# Side-chain swaps in a nanobody against RIN2

On human Ras and Rab interactor 2 (RIN2), this nanobody covered a patch of beta strands, a neighbouring helix and the surrounding loops, a surface mixing hydrophobic, polar and charged side chains.

Target sequence: FQNYLRVAFQEVNSGCTGKTLLVRPYITTEDVCQICAEKFKVGDPEEYSLFLFVDETWQQLAEDTYPQKIKAELHSRPQPHIFHFVYKRIKN

Starting nanobody: QLQLQESGPGLVKPSETLSLTCTVSGGSISSKTYYWGWIRQPPGKGLEWIGVIYYSGNTYYNPSLKDRVTISVDTSKNQFSLKLSSVTAADTAVYYCARHRGDYYGRIPEFDYRGQGTLVTVSS

Modelled complex:
């Protein structure tokens, strides 16, 4: 039962912080971005998005994707993957 | 009706840069749902994905090619492009542009539409 999502907040001039969000299993990336804008208190939320960092590669997540589904798929792989969901500026 | 059409030179010399453009009609490239990308099929081999771009300009490339690949988007022309540098005969293939969907990051993205394809031959 997937009710938690760990999200890191990355800002250019400050360190990286993280929060564990209580979320519903079918939360969209768009909804996660809304929650992150409130939780991390960003003033310009349209300049941020949710990214996935996996296998040394950054990927901006499209708004109608499902982070809990992505997490479940990554955990189902035969090899352990280290991955991070990161709320950060679209440009930077 | 969504259509994707590849354009560009069909012959490229070794060590030069392969350059292709995809023109999208019947839909907008500025989608927040889809990624736009390139795949290729070398003669007698399976499909190999090259990379995708989101309308924001952010890219995700096949790790085996990423040092030689640049994908760009021009939303004003409803086009996106591929540049593949330092080509060799191994880069001879049919190249397709495609619309990608999926949440399988770190794997090959699936596509639901592609162009007819264009053969690019790398030869002296």
């Amino acid at each position: 039962f997937q009710n938690y999502l760990r999200v890191a907040f990355q800002e250019v001039n400050s360190g990286c912080t993280g929060k564990t969000l209580l979320v519903r299993p079918y939360i969209t990336t768009e909804d996660v971005c809304q929650i992150c804008a409130e939780k991390f208190k960003v003033g310009d939320p349209e300049e941020y998005s949710l990214f996935l960092f996996v296998d040394e590669t950054w990927q901006q997540l499209a708004e109608d994707t499902y982070p809990q589904k992505i997490k479940a798929e990554l955990h189902s792989r035969p090899q352990p993957h280290i991955f991070h969901f990161v709320y950060k500026r679209i440009k930077n | 009706q969504l259509q994707l059409q590849e354009s560009g030179p069909g012959l490229v010399k070794p060590s030069e840069t392969l350059s292709l453009t995809c023109t999208v009609s019947g839909g907008s490239i500025s989608s927040k749902t889809y990624y736009w990308g390139w795949i290729r099929q070398p003669p007698g081999k399976g499909l190999e994905w090259i990379g995708v771009i989101y309308y924001s300009g952010n890219t995700y490339y096949n790790p085996s090619l990423k040092d030689r690949v640049t994908i760009s988007v021009d939303t004003s022309k409803n086009q996106f492009s591929l540049k593949l540098s330092s080509v060799t005969a191994a880069d001879t293939a049919v190249y397709y542009c495609a619309r990608h969907r999926g949440d399988y990051y770190g794997r090959i993205p699936e596509f639901d539409y592609r162009g007819q394809g264009t053969l690019v031959t790398v030869s002296s």

All structures and outcomes here were computed predictions about the interface, not measurements. Numbering runs sequentially along each chain, without an antibody scheme. A script chose the nanobody swaps, applying them to the best design so far, called the template.

## K32V/Y54M/S56L

In CDR1, K32 formed a salt bridge with target E63. In CDR2, Y54 lay against target Q60 and A62, while S56 hydrogen-bonded to Q60. According to the structural model, these swaps greatly decreased binding. No reliable pose emerged; losing polar contacts may have contributed, but no single swap could be blamed.

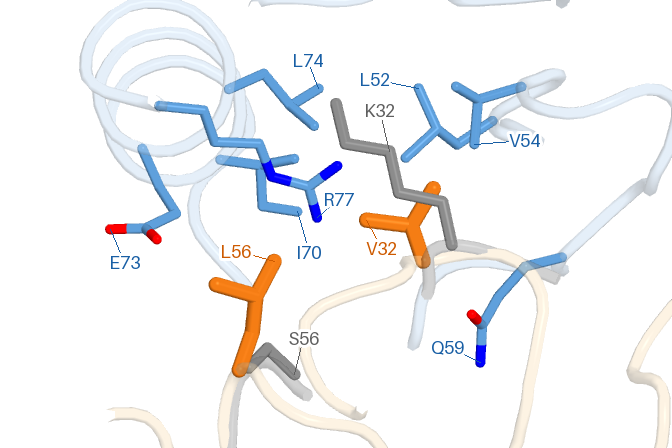
K32V and S56L near target L52, Q59 and I70, with the old binder overlaid on the new pose (old side chains gray, new orange, target blue). Dashes in these pictures mark polar contacts in a single prediction; the text counts only contacts that most of the models share.

## Y54H/Y105L/G106T

Y54 rested on target Q60 and A62. In CDR3, Y105 contacted target I70 and R77, and G106 grazed target V54, Q59 and R77. What the swaps produced was far weaker predicted binding. The nanobody's placement became uncertain, perhaps because two tyrosines shrank and a flexible glycine was lost.

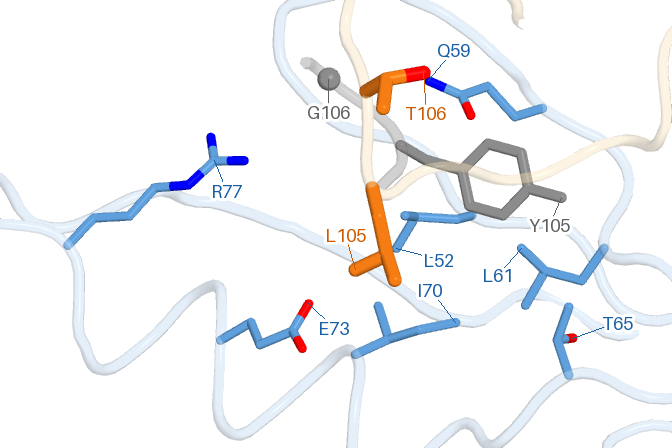
Y105L and G106T near target I70, E73 and R77.

## V52H/S56T/R101K

V52 and R101 had no steady partners, while S56 hydrogen-bonded to target Q60 and K91. With these swaps, predicted binding improved slightly, and the variant became the template.

H52 brushed target Q59, and K101 formed a salt bridge with target D64. T56 kept the Q60 bond and added packing against target Q60 and I90. Either threonine's extra methyl or the new charge pair could have helped.

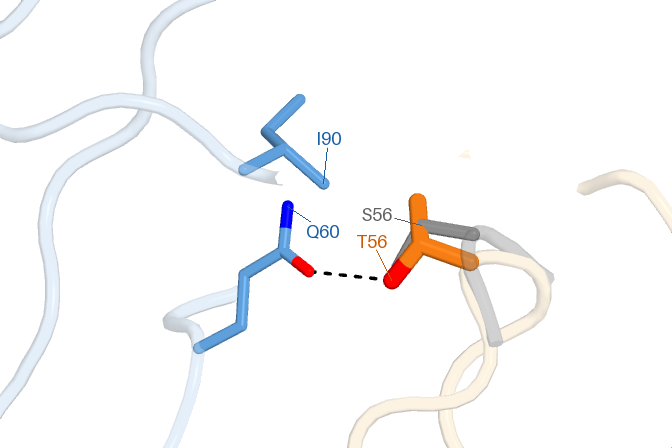
S56T beside target Q60 and I90.

## N58L

N58, in CDR2, leaned on target Q60 and hydrogen-bonded to its backbone. Once the binder took on leucine, its predicted engagement was severely impaired. The model found no convincing pose. Leucine is similar in shape but cannot form side-chain hydrogen bonds, suggesting that the amide mattered.

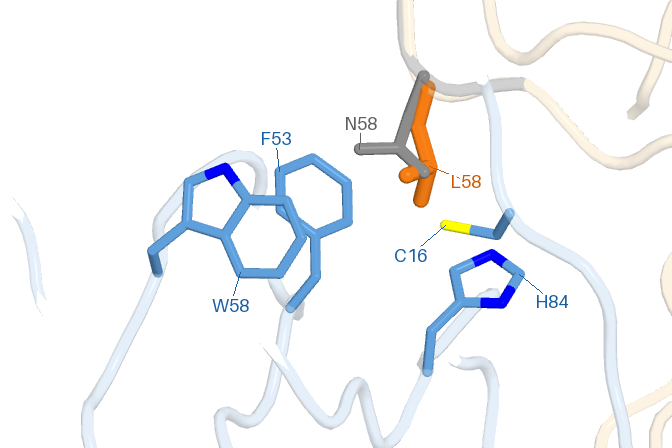
N58L near target F53 and W58, with the old binder overlaid on the new pose.

## H52V/T56S/N58D

H52 grazed target Q59, T56 touched target Q60 and I90, and N58 bonded to the Q60 backbone. According to the model, this combination sharply decreased binding, leaving no dependable pose. Two swaps merely restored starting residues, which cast suspicion on aspartate, a charged side chain unable to donate a hydrogen bond. Its effect was not isolated, however.

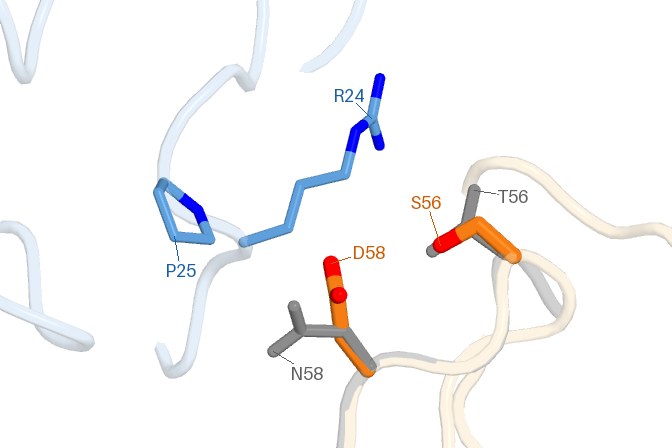
N58D and T56S near target R24 and P25, with the old binder overlaid on the new pose.

## H52V/T56S/K101F

K101 paired with target D64, while H52 and T56 sat by target Q59 and Q60. The swaps produced much weaker computed binding, and the pose was unresolved. Phenylalanine cannot pair with an acid, a plausible cost, though the two reversions may have added to it.

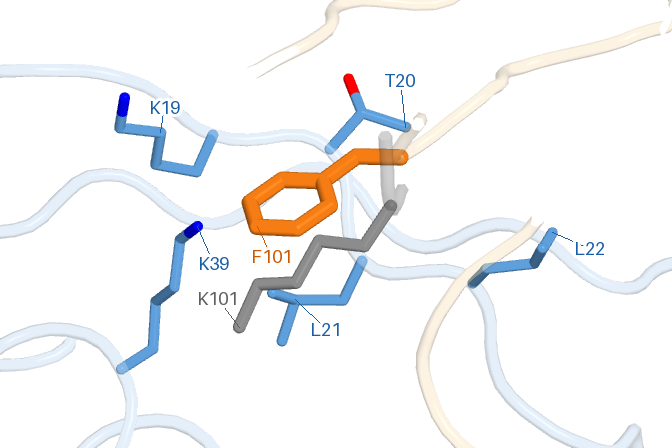
K101F near target K19, L21 and K39, with the old binder overlaid on the new pose.

## D103F

D103, in CDR3, hydrogen-bonded to the backbone of target Y66 and touched target I70. With D103F, predicted binding improved, and the swap was carried forward.

The ring gave up that bond and settled against target L52, Q59 and I70. Leucine and isoleucine offer a greasy surface, which probably suited an aromatic ring better than a carboxylate that is costly to pull out of water.

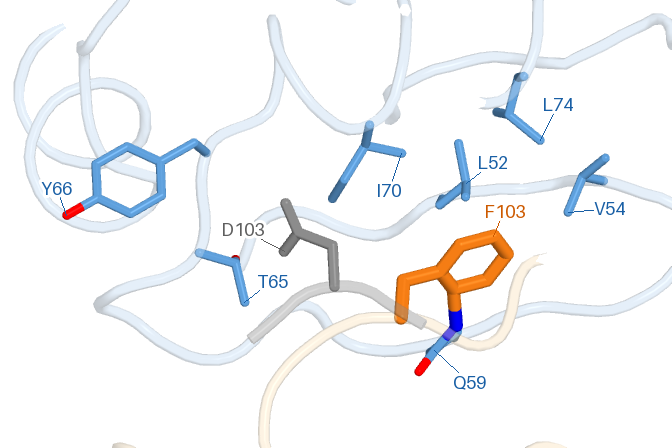
D103F among target L52, Q59, Y66 and I70.

## K32N/Y104T

K32 held target E63 through a salt bridge and a backbone hydrogen bond; Y104 only skimmed target Q59. When the binder took on this pair, its modelled engagement was greatly impaired.

N32 kept the backbone bond but lost the salt bridge. The backbone of T104 bonded to Q59, and binder F103 traded Q59 for target E73 and L74. The missing positive charge was a plausible cause, though neither swap was tested alone.

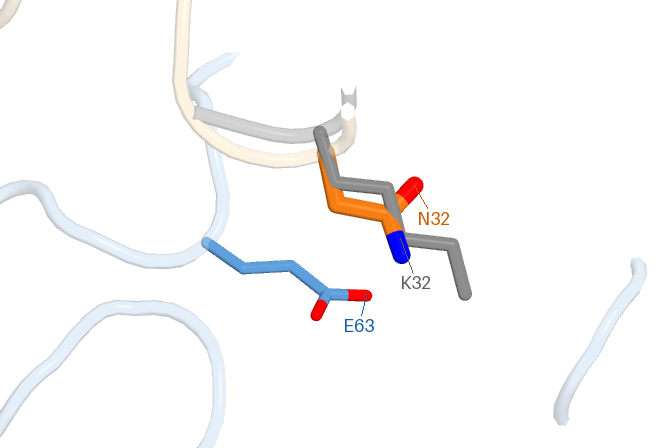
K32N beside target E63.

## K32R/H52T

K32 paired with target E63, and H52 lightly touched target Q59. According to the model, these swaps decreased binding.

R32 preserved the E63 contacts, but T52 had no steady partner, and binder R107 lost its salt bridge to target E73. Those changes may explain the decline better than the conservative exchange at position 32.

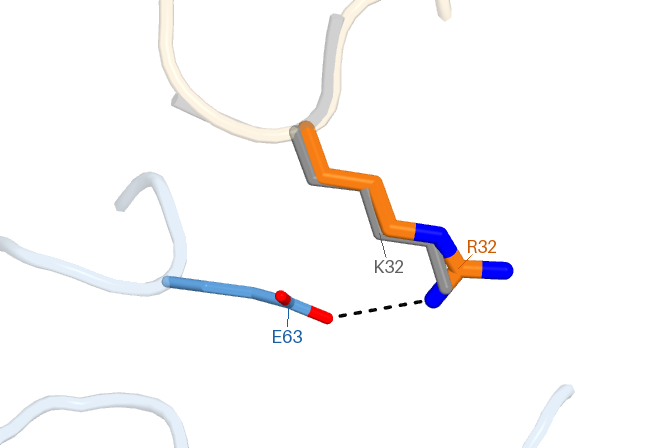
K32R beside target E63.

## K32R/Y104V

Again, K32 gripped target E63 while Y104 grazed target Q59. What this pair produced was tighter predicted binding, making it the template.

R32 retained the salt bridge, and the backbone of V104 bonded to Q59. Binder F103 exchanged Q59 for target E73, while binder Y105 reached target D55. K32N/Y104T had shown similar CDR3 changes, so keeping the charge at 32 may have separated the two outcomes.

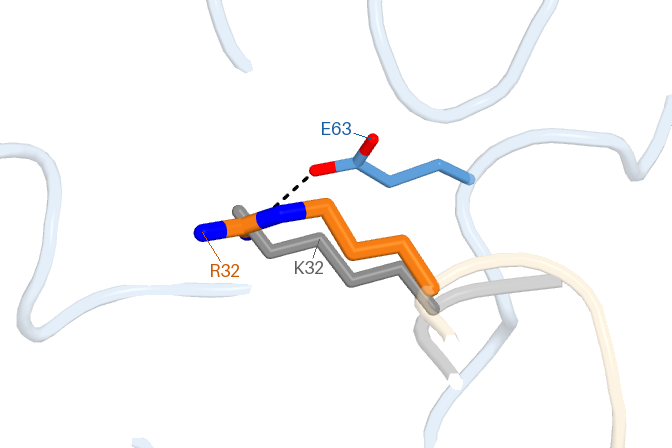
K32R next to target E63.

## N58V

In this template, N58 simply rested against target Q60. With valine there, predicted binding weakened. V58 kept that contact and added target F51, so the contacts did not explain the loss, although the result fitted a preference for asparagine.

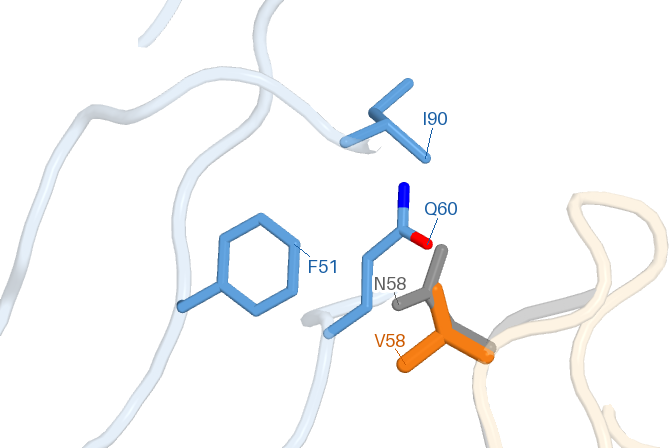
N58V among target F51, Q60 and I90.

## R32K/Y54W

R32 paired with target E63, and Y54 covered target Q60 and A62. Taking on these swaps left the binder's expected engagement badly impaired, without a trustworthy pose. Lysine had served in earlier templates, so tryptophan's bulk was the likelier problem.

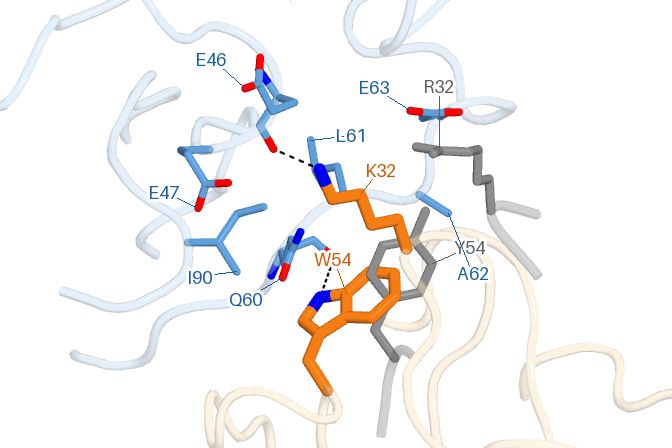
Y54W and R32K near target Q60, A62 and E63.

## T33W/H52T

T33 brushed target A62 and D64, while H52 now pressed against target Q59. According to the model, the pair greatly decreased binding. No clear pose remained. Tryptophan may have crowded the target loop, but H52T had also appeared in an earlier decline.

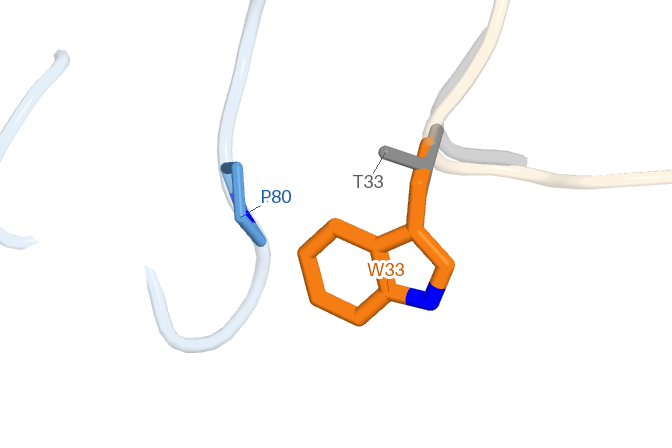
T33W near target P80, with the old binder overlaid on the new pose.

## H52N

H52 lay against target Q59. The swap produced slightly tighter predicted binding and was kept. N52 had no steady target contact, but binder N58 gained a hydrogen bond to the backbone of target I90, suggesting an indirect benefit.

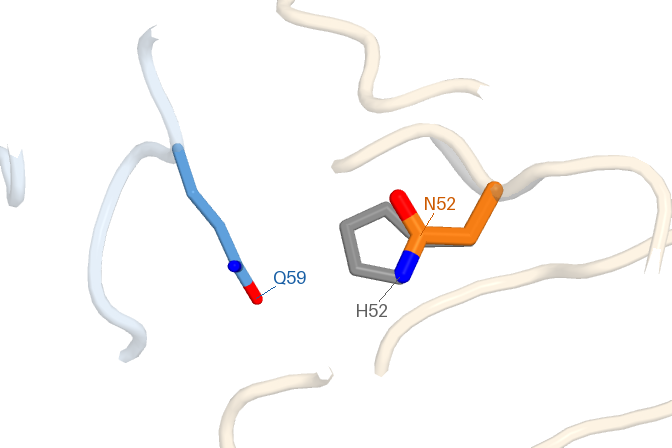
H52N near target Q59.

## What RIN2 wants from a binder

The H52N variant was the best overall, with a confidently modelled interface and far better predicted binding than the start. It carried K32R/V52N/S56T/R101K/D103F/Y104V.

Final nanobody: QLQLQESGPGLVKPSETLSLTCTVSGGSISSRTYYWGWIRQPPGKGLEWIGNIYYTGNTYYNPSLKDRVTISVDTSKNQFSLKLSSVTAADTAVYYCARHKGFVYGRIPEFDYRGQGTLVTVSS

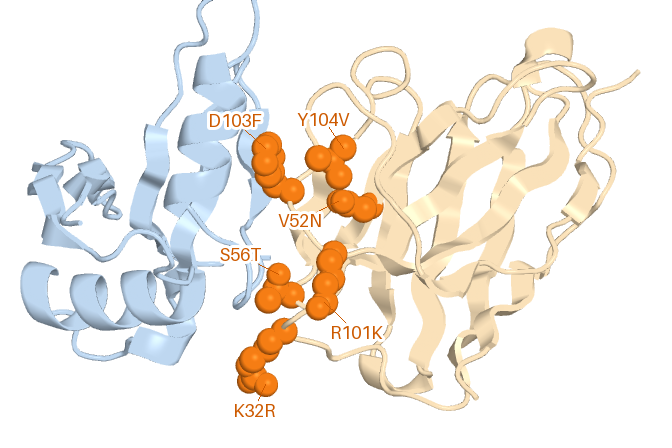
The final complex, with RIN2 pale blue, the nanobody pale orange and side chains differing from the start as orange spheres.

The predictions favored positive side chains at binder positions 32 and 101, facing target E63 and D64. Around target Q60, they favored tyrosine at 54, threonine at 56 and especially asparagine at 58, with asparagine slightly preferred over histidine at 52. Binder Y35, never swapped, bonded to the target backbone there.

In CDR3, phenylalanine at 103, against target L52 and I70, gave the clearest gain from a single swap. Beside it, V104 supplied a backbone bond to target Q59, and Y105 spread across target V54, D55, L74, R77 and H81.

The predictions argued against hydrophobic replacements at 58. Less certainly, because those swaps came in groups, they also disfavored removing the charge at 32 or 101, replacing Y54 or Y105, and placing tryptophan at 33 or threonine at 52.